# Minibinder design against bacterial small ribosomal subunit protein uS5

Target, uS5: MMRKNFENEKSSFREELLQIKRVSKKTKGGNSISFTALMIVGDSNMGVGIGKGRALDVKSAIKKAVVIARKNIVKIELTEGTIPHEVSAKFKSVKVLLRPAPKGAGIIAGGAVRPIAEIVGIKNLSAKIIGSSNKEVCANATLMALKKLVSVDKLKGKAK

Starting binder: DSDEIEFKLAKRIQRLLDKQYENGGNEKIVRMLYEAISILIEEDFDEEDRKEIIKILKKVEKQ

In silico complex, binder last:
């Protein structure tokens, strides 16, 4: 009954695997194996989250990472398919610089910046990554930079 | 083991996504890879689901 009002569409959540690792640890009884997964999730409303999960099997590690990423979704301020202004952030040994780009430029970015930009709905962006190419560090630096967009304009509560 | 097979599937999906983003990304292929992830994490994941993922991955790799 209540479900018929759905237009629809399948979940608007998108879930992307950035990295899956097998982790071997020494224990008193021998080695133990676990898996870590790094996931990003996006909604159709400019939200993006990142999560890392660890479990004894791959499916559980990914599911945990998705749960964490969904809890961490933040809405990112975008304008006209790009970001409203230049931002940068440093996380550990990585600095990420993000710049607006004109319509038609596409996403010029490497590493973990590109999948994050695409999943949040950015169409045009220029990015530089300075430092390590570690995906987790780059992804965190990218989100730190994108969050500054949200914190800038909000504006006083008068969003409209 | 089943853990090893699932790890290899997840890793293969990761590599294909990385390749797409290096090459500018084909939206259709990226969506197929998203679907493969969605199947991988289904609550009742079984052998038919594994075969479906492999079918998707082979189709992507032919692109």
């Amino acid at each position: 009954m209540m479900r018929k009002n759905f237009e629809n569409e399948k979940s608007s959540f998108r879930e992307e695997l950035l990295q899956i690792k097998r982790v071997s640890k020494k224990t008193k009884g021998g080695n133990s194996i676990s898996f870590t997964a790094l996931m990003i999730v996006g909604d159709s409303n400019m939200g993006v989250g990142i999560g890392k999960g660890r479990a004894l099997d791959v499916k559980s590690a990914i599911k945990k990472a998705v749960v964490i990423a969904r809890k961490n979704i933040v809405k990112i301020e975008l304008t006209e398919g790009t970001i409203p202004h230049e931002v940068s952030a440093k996380f550990k040994s990585v600095k990420v610089l993000l710049r607006p780009a004109p319509k038609g430029a596409g996403i010029i970015a490497g590493g973990a910046v590109r999948p994050i930009a695409e999943i949040v709905g950015i169409k045009n962006l220029s990015a530089k990554i300075i430092g390590s190419s570690n995906k987790e560090v780059c992804a965190n630096a990218t989100l730190m930079a994108l969050k500054k967009l949200v914190s800038v304009d909000k504006l006083k509560g008068k969003a409209k | 083991d089943s853990d090893e097979i699932e790890f290899k599937l997840a890793k293969r999906i990761q590599r294909l996504l990385d390749k797409q983003y290096e090459n500018g990304g084909n939206e259709k292929i990226v969506r197929m890879l998203y679907e493969a992830i969605s199947i991988l994490i289904e609550e009742d994941f079984d052998e038919e689901d594994r075969k479906e993922i492999i079918k998707i991955l082979k189709k992507v790799e032919k692109q």

All structures and outcomes here are computed predictions, and no binding has been measured experimentally.

## 1. D3N, I41L

In the starting design, the first baseline, binder D3 lies against target F35 and near the like-charged D57. Binder I41 rests on target I62 and K63.

The mutant ranks better and becomes the baseline. N3 contacts target F35 and D57 and hydrogen-bonds to the L56 backbone, while L41 keeps the isoleucine's partners. Relief of charge repulsion may help, as may the leucine's shape, but their effects cannot be separated.

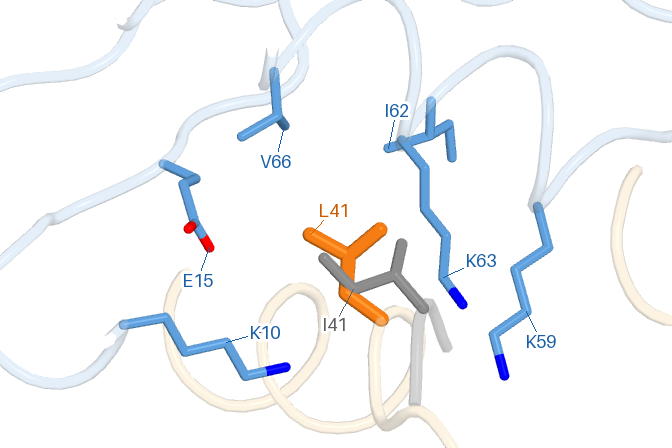
I41L near target K59, I62 and K63, with the old side chain in gray, the new one in orange and target residues in blue. In every panel, a dashed line is a polar contact in that particular model; the discussion ignores those that don't recur across predictions.

## 2. E42G, D44T

Both positions are in a binder loop. E42 hydrogen-bonds through its backbone to target K59, and D44 has no lasting contact.

The pair is predicted to be tolerated, with no real gain, so the baseline stays. G42 keeps the bond, which needs no side chain, and T44 adds its own backbone bond to target K59.

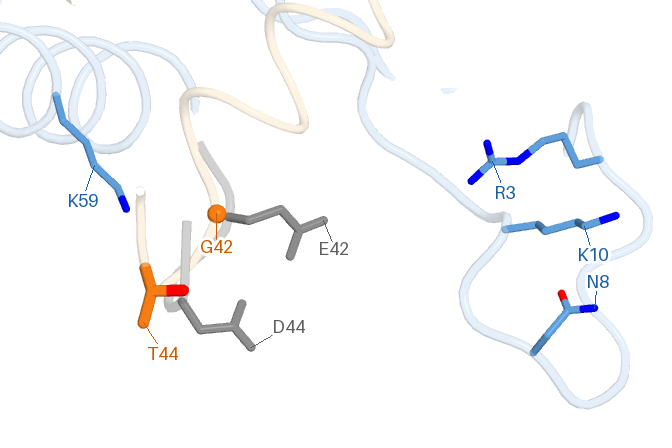
E42G and D44T with target R3, N8, K10 and K59.

## 3. Q14W, E43Y, F45D

Binder Q14, in helix 1, lies against target Q19 and hydrogen-bonds to the I20 backbone. In the loop, E43 forms a salt bridge with target K63, and F45 grazes target K59.

This mutant ranks far worse and is dropped. It cannot be placed reliably on the target, so its contacts are unknown. Tryptophan may be too bulky to replace glutamine against the target strand, though the loop changes could also contribute.

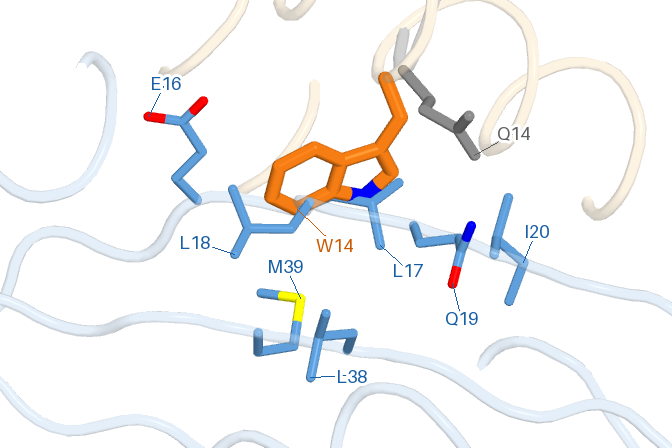
Q14W laid onto the baseline pose, near target L18, Q19 and I20.

## 4. K11R, Y21L, L41A

Binder K11 touches target I20 and hydrogen-bonds to its backbone. Y21 contacts target E16, R114, P115 and E118, with hydrogen bonds to E16 and, through its own backbone, R114. L41 covers target I62 and K63.

The combination ranks worse, leaving the baseline in place. Its position on the target is uncertain. Losing the tyrosine's ring and hydroxyl while shortening residue 41 plausibly weakens two separate patches.

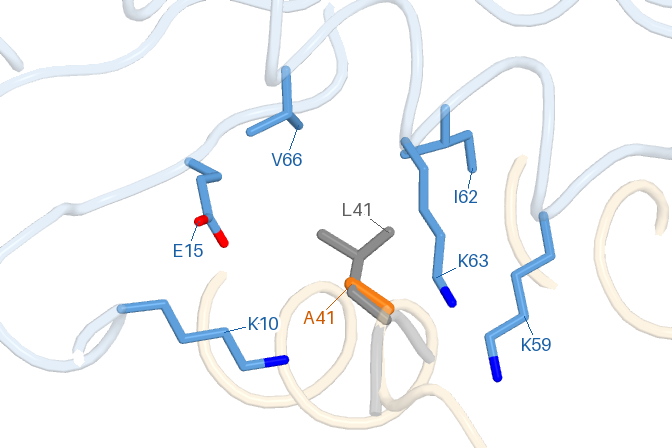
L41A laid onto the baseline pose, near target K59, I62 and K63.

## 5. E4D, E27D

Binder E4 forms a salt bridge with target R22, while E27, in helix 2, has no consistent partner.

The ranking hardly moves, and neither change is kept. D4 preserves the bridge, suggesting that a shorter acid can reach it. D27 sits near the like-charged target E118, and binder N3 loses its bond to the target L56 backbone, without an evident net cost.

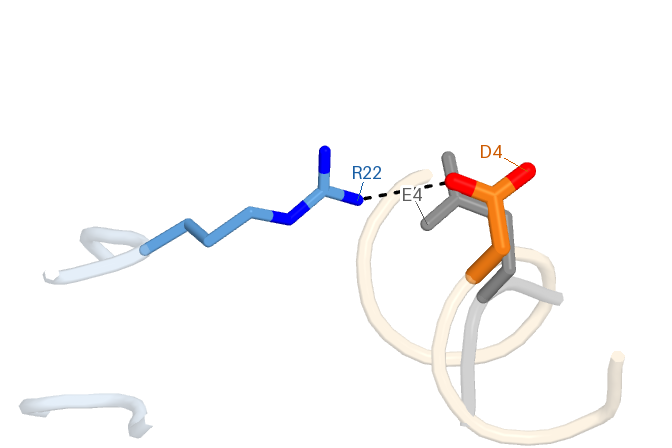
E4D beside target R22.

## 6. Y34R, I37L

In binder helix 2, Y34 lies against target R14 and E16 and hydrogen-bonds to E16. I37 contacts target E16 and L17.

Together the changes rank far better, and both enter the baseline. R34 forms a salt bridge with target E16, although it is also near the positive R14. L37 lightly touches target E15, L17, M39 and I62, and binder E6 gains contact with target K59. The gain could come from the charge pair, from leucine's fit in a largely hydrophobic patch, or from both.

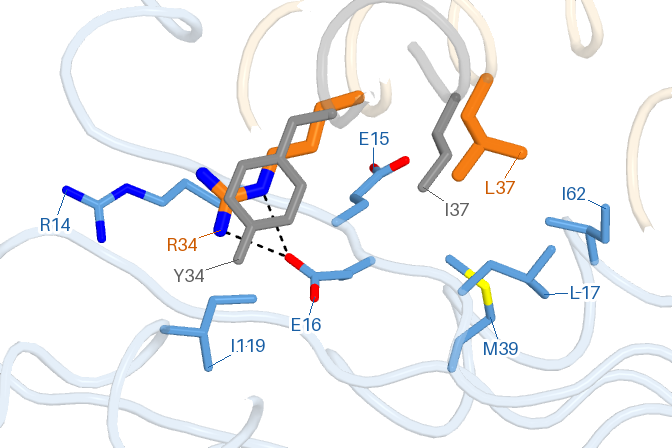
Y34R and I37L among target R14, E16, L17, M39 and I62.

## 7. K11M, Y21E

Binder K11 hydrogen-bonds to the target I20 backbone, and Y21 spans target E16, R114, P115 and E118.

The pair is predicted to be very damaging and is discarded. M11 still touches target I20 but lacks the bond. E21 keeps target P115 and the backbone bond to R114 and gains a salt bridge with K135, yet loses E16 and E118. Binder N3 also loses target F35, and binder E6 leaves target K59 and sits near the acidic D57. One new bridge apparently cannot offset these losses.

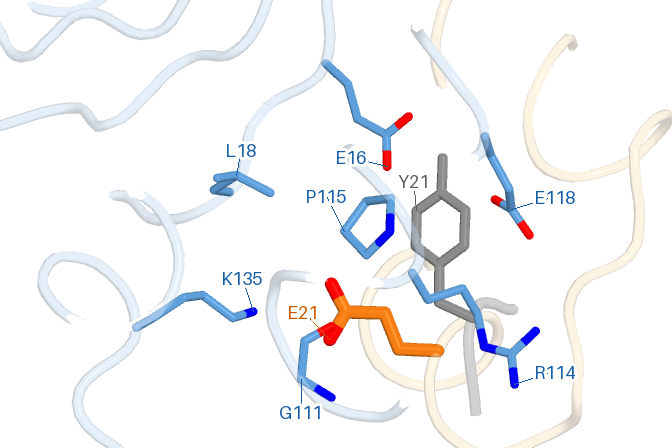
Y21E with target E16, R114, P115, E118 and K135.

## 8. L17E, L37Y

Binder L17 rests against target E16, and binder L37 brushes target E15, L17, M39 and I62.

The mutant ranks far below the baseline and is set aside. E17 puts a negative charge beside target E16, a likely source of repulsion. Y37 settles against target L17 and M39, but whether its bulk helps or hurts is unresolved.

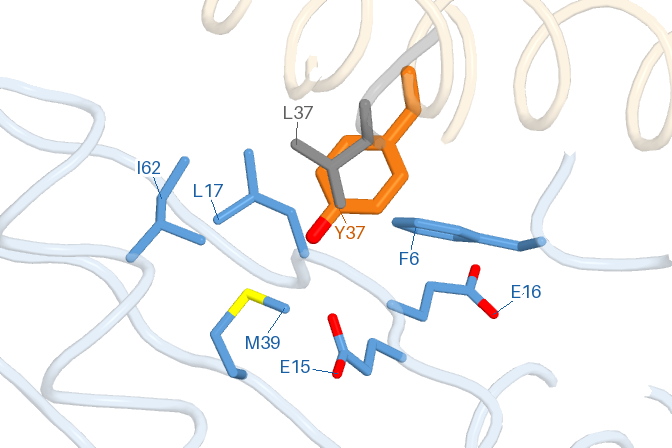
L37Y near target E15, L17, M39 and I62.

## 9. G25P, S38R

Neither binder G25, in the loop after helix 1, nor S38, in helix 2, contacts the target consistently.

These changes are predicted to be advantageous and are carried forward. P25 meets target E118, and R38 lies against target F6. Both extend the interface. Proline may also stiffen the loop, and arginine's long, flat-ended side chain suits an aromatic neighbour.

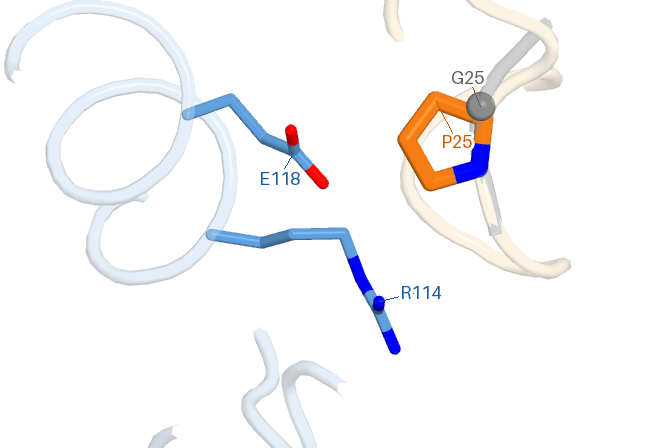
G25P beside target R114 and E118.

## 10. A10D, E35F

Binder A10 sits against target I20, while E35 only skims target F6.

A far worse ranking leaves the baseline unchanged. No dependable binding arrangement emerges. Aspartate at position 10 would press a charge against a hydrophobic side chain, a plausible cause, although E35F is not tested alone.

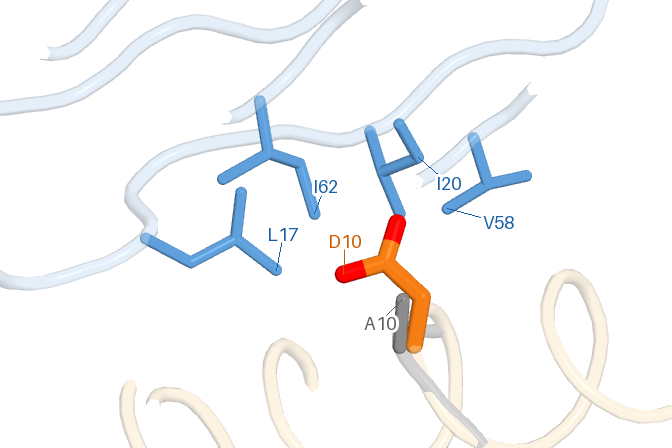
A10D laid onto the baseline pose, among target L17, I20, V58 and I62.

## 11. R34T, E43Y

Binder R34 touches target R14 and forms a salt bridge with E16. E43 now has only slight contact with target K59 and K63.

The mutant ranks about level with the baseline and is not adopted. T34 grazes target E15 and E16, Y43 stays marginal, and binder E27 gains a salt bridge with target R14. The R34 bridge thus seems dispensable, perhaps because the new one compensates. Tolerance of E43Y here also points toward Q14W or F45D as the problem in mutant 3.

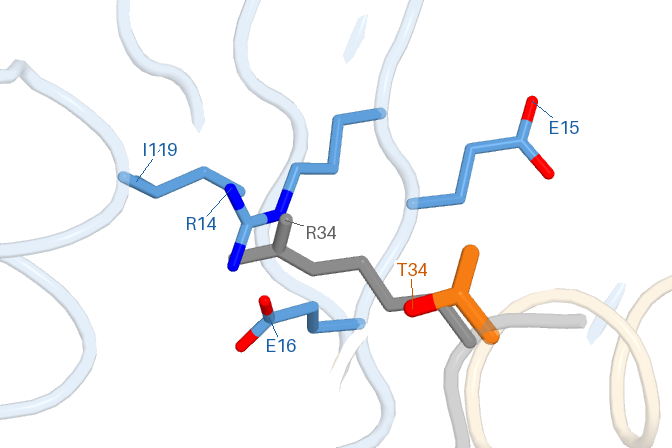
R34T with target R14, E15 and E16.

## 12. Y21E, G24D

Binder Y21 hydrogen-bonds to target E16 and lies across R114, P115 and E118. G24 just reaches target R114.

The result ranks far worse, and the baseline holds. E21 retains target P115 and the backbone bond to R114 but sits near the like-charged E16, while D24 finds no stable partner. Binder R34 and L37 lose contact with target R14 and M39, respectively. Both mutants containing Y21E fare badly, suggesting that an acid is a poor substitute for this ring.

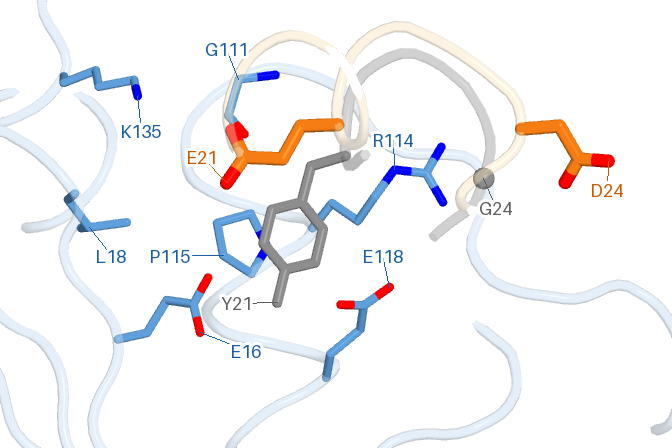
Y21E and G24D near target E16, R114, P115 and E118.

## 13. A10K, G24E

Binder A10 contacts target I20, and G24 lies at the edge of target R114.

Predicted to be highly damaging, the pair is rejected. The model cannot settle on a placement for it. Position 10 has now fared badly with either charge, which fits a tight hydrophobic site. However, both mutants with an acid at position 24 also rank far worse, so G24E may share the blame.

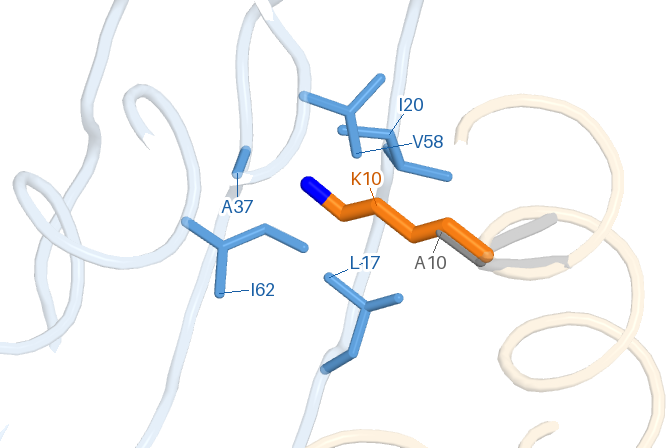
A10K laid onto the baseline pose, among target L17, I20, V58 and I62.

## 14. R34Y, L40Q

Binder R34 contacts target R14 and pairs with E16, while L40 touches target K59 only lightly.

The mutant ranks far worse and is not retained. The binder shifts, bringing Y34 against target E15 and L17 and leaving Q40 without a regular partner. Binder R31 and R38 gain salt bridges with target E16 and E15, though R31 also nears target R14. Binder P25, L37 and L41 lose target E118, M39 and I62, respectively.

Since threonine is tolerated at position 34, losing arginine is unlikely to be the whole explanation. The returning tyrosine's bulk or a polar residue at position 40 may unseat helix 2.

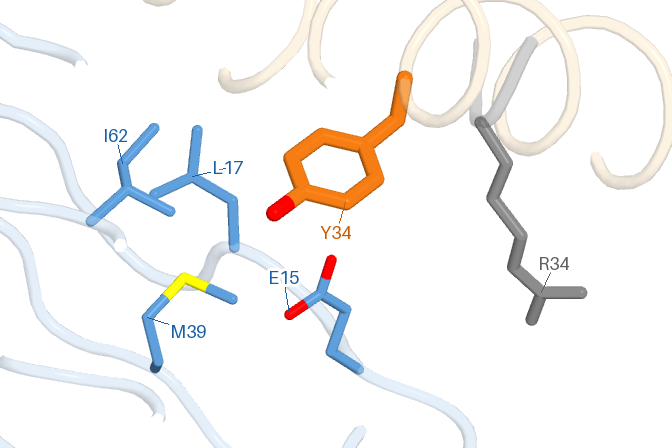
R34Y near target E15, L17, M39 and I62, with the old binder laid onto the new pose.

## 15. E6A, E35R, F45Y

All three binder residues make only glancing contacts: E6 with target V58 and K59, E35 with target F6, and F45 with target K59.

This set ranks better and forms the new baseline. A6 rests against target V58, R35 has no persistent contact, and Y45 still grazes target K59. Binder N3 loses its bond to the target L56 backbone. A small nonpolar residue beside valine is a reasonable source of the gain, but no mutant isolates it.

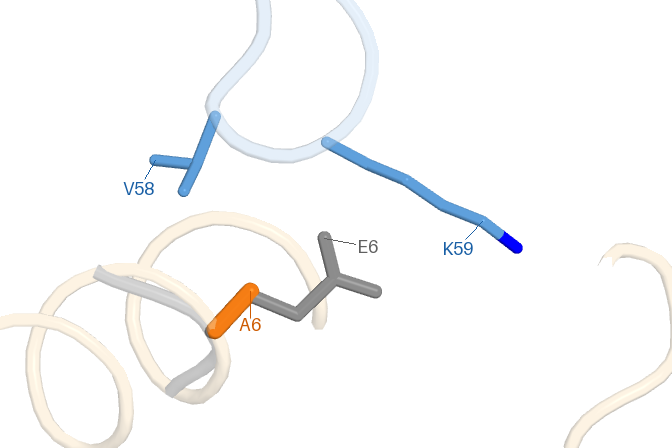
E6A beside target V58 and K59.

## 16. F7E, Q14F

Binder F7 nestles among target I20, K21, R22, F35 and V58. Q14 contacts target L18 and Q19 and hydrogen-bonds to the I20 backbone.

The prediction is severe damage, so the baseline stands. The mutant has no trustworthy docked position. Glutamate would put charge into a largely hydrophobic site, and phenylalanine cannot reproduce glutamine's side-chain hydrogen bonding. Either could explain the drop.

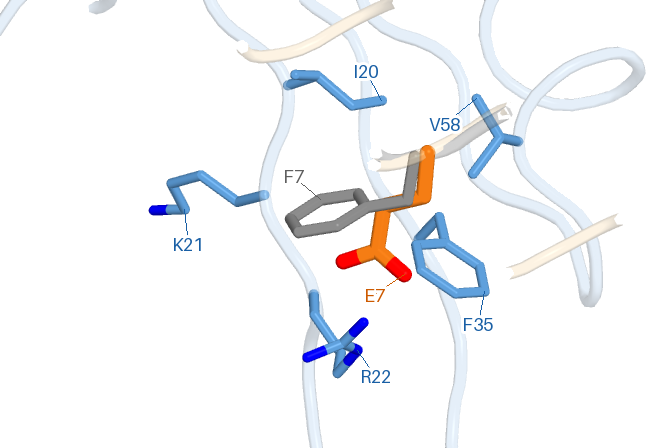
F7E laid onto the baseline pose, among target I20, K21, R22, F35 and V58.

## 17. S2E, E42S

Binder S2 has no regular target contact, and E42 makes a backbone hydrogen bond to target K59.

The mutant ranks better, and both changes are kept. E2 remains without a partner, while S42 trades the bond for contact with target F6. Binder D49, in helix 3, gains a salt bridge with target R3, and binder R34 loses some close contact with target E16. A closer fit to the target's N-terminal segment may account for the improvement.

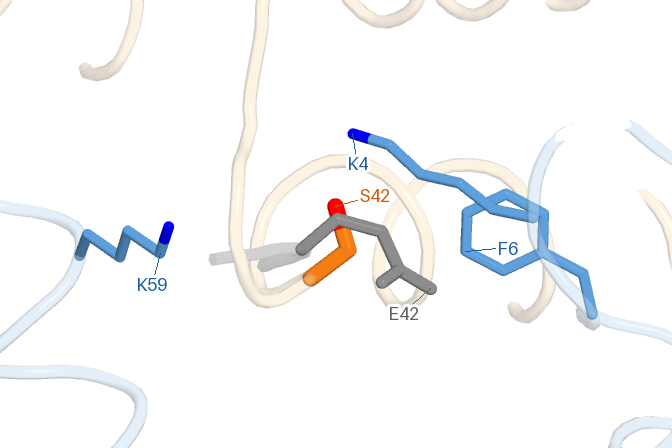
E42S with target K4, F6 and K59.

## 18. E4N, L41Q

Binder E4 forms a salt bridge with target R22. L41 lies against target K59, I62 and K63, with a backbone hydrogen bond to K63.

The pair ranks worse and is left out. N4 makes only a hydrogen bond to target R22. Q41 keeps target I62 and bonds to E15 but loses K59 and K63. Nearby, binder L37 trades target I62 for L17, binder R38 loses its bond to the target F13 backbone, and binder S42 gains one to target K4. The weaker pairing with R22 and reduced hydrophobic cover of the target helix could both contribute.

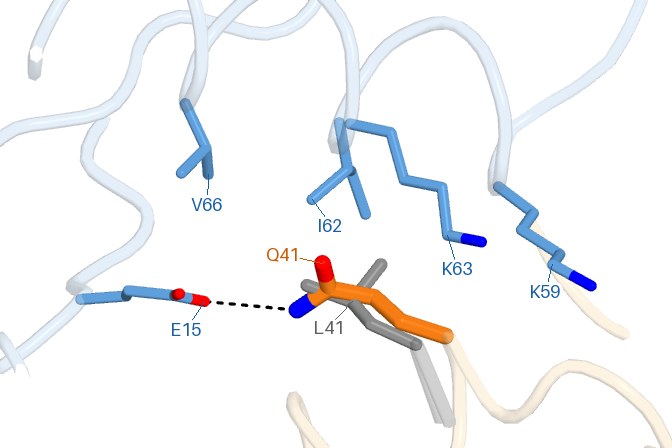
L41Q near target E15, K59, I62 and K63.

## The best design and what uS5 favors

Mutant 17 is the best design, ranking far better than the start with a confidently predicted interface. It carries S2E, D3N, E6A, G25P, Y34R, E35R, I37L, S38R, I41L, E42S and F45Y.

Final binder: DENEIAFKLAKRIQRLLDKQYENGPNEKIVRMLRRALRILLSEDYDEEDRKEIIKILKKVEKQ

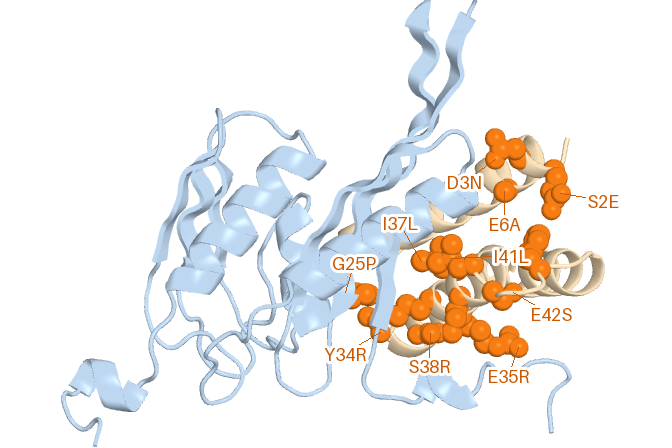
The final complex, with the target in pale blue, the binder in pale orange and side chains that differ from the start as orange spheres.

Because every mutant combines changes, the preferences at single positions are inferences. In binder helix 1, the predictions favor aromatic F7 among target I20, F35 and V58, with small nonpolar residues at 6 and 10. They favor K11 and Q14 bonding to the target I20 backbone, and Y21 spanning target E16, R114, P115 and E118. Neutral N3 suits the vicinity of target D57, while acids at binder 4 and 18 pair with target R22 and K135.

In helix 2, the predictions favor leucines at 37 and 41 against target M39, I62 and K63. Binder position 34 accepts arginine or threonine near target E16. At the edges, binder P25 meets target E118, binder R38, I39 and S42 contact target F6, and binder D46 and D49 pair with target R3 and K4.

The predictions argue against charges at binder 7 and 10, aromatics at 14, acids at 17, 21 and 24, and alanine or glutamine at 41. They also disfavor giving up established hydrophobic contacts for new salt bridges.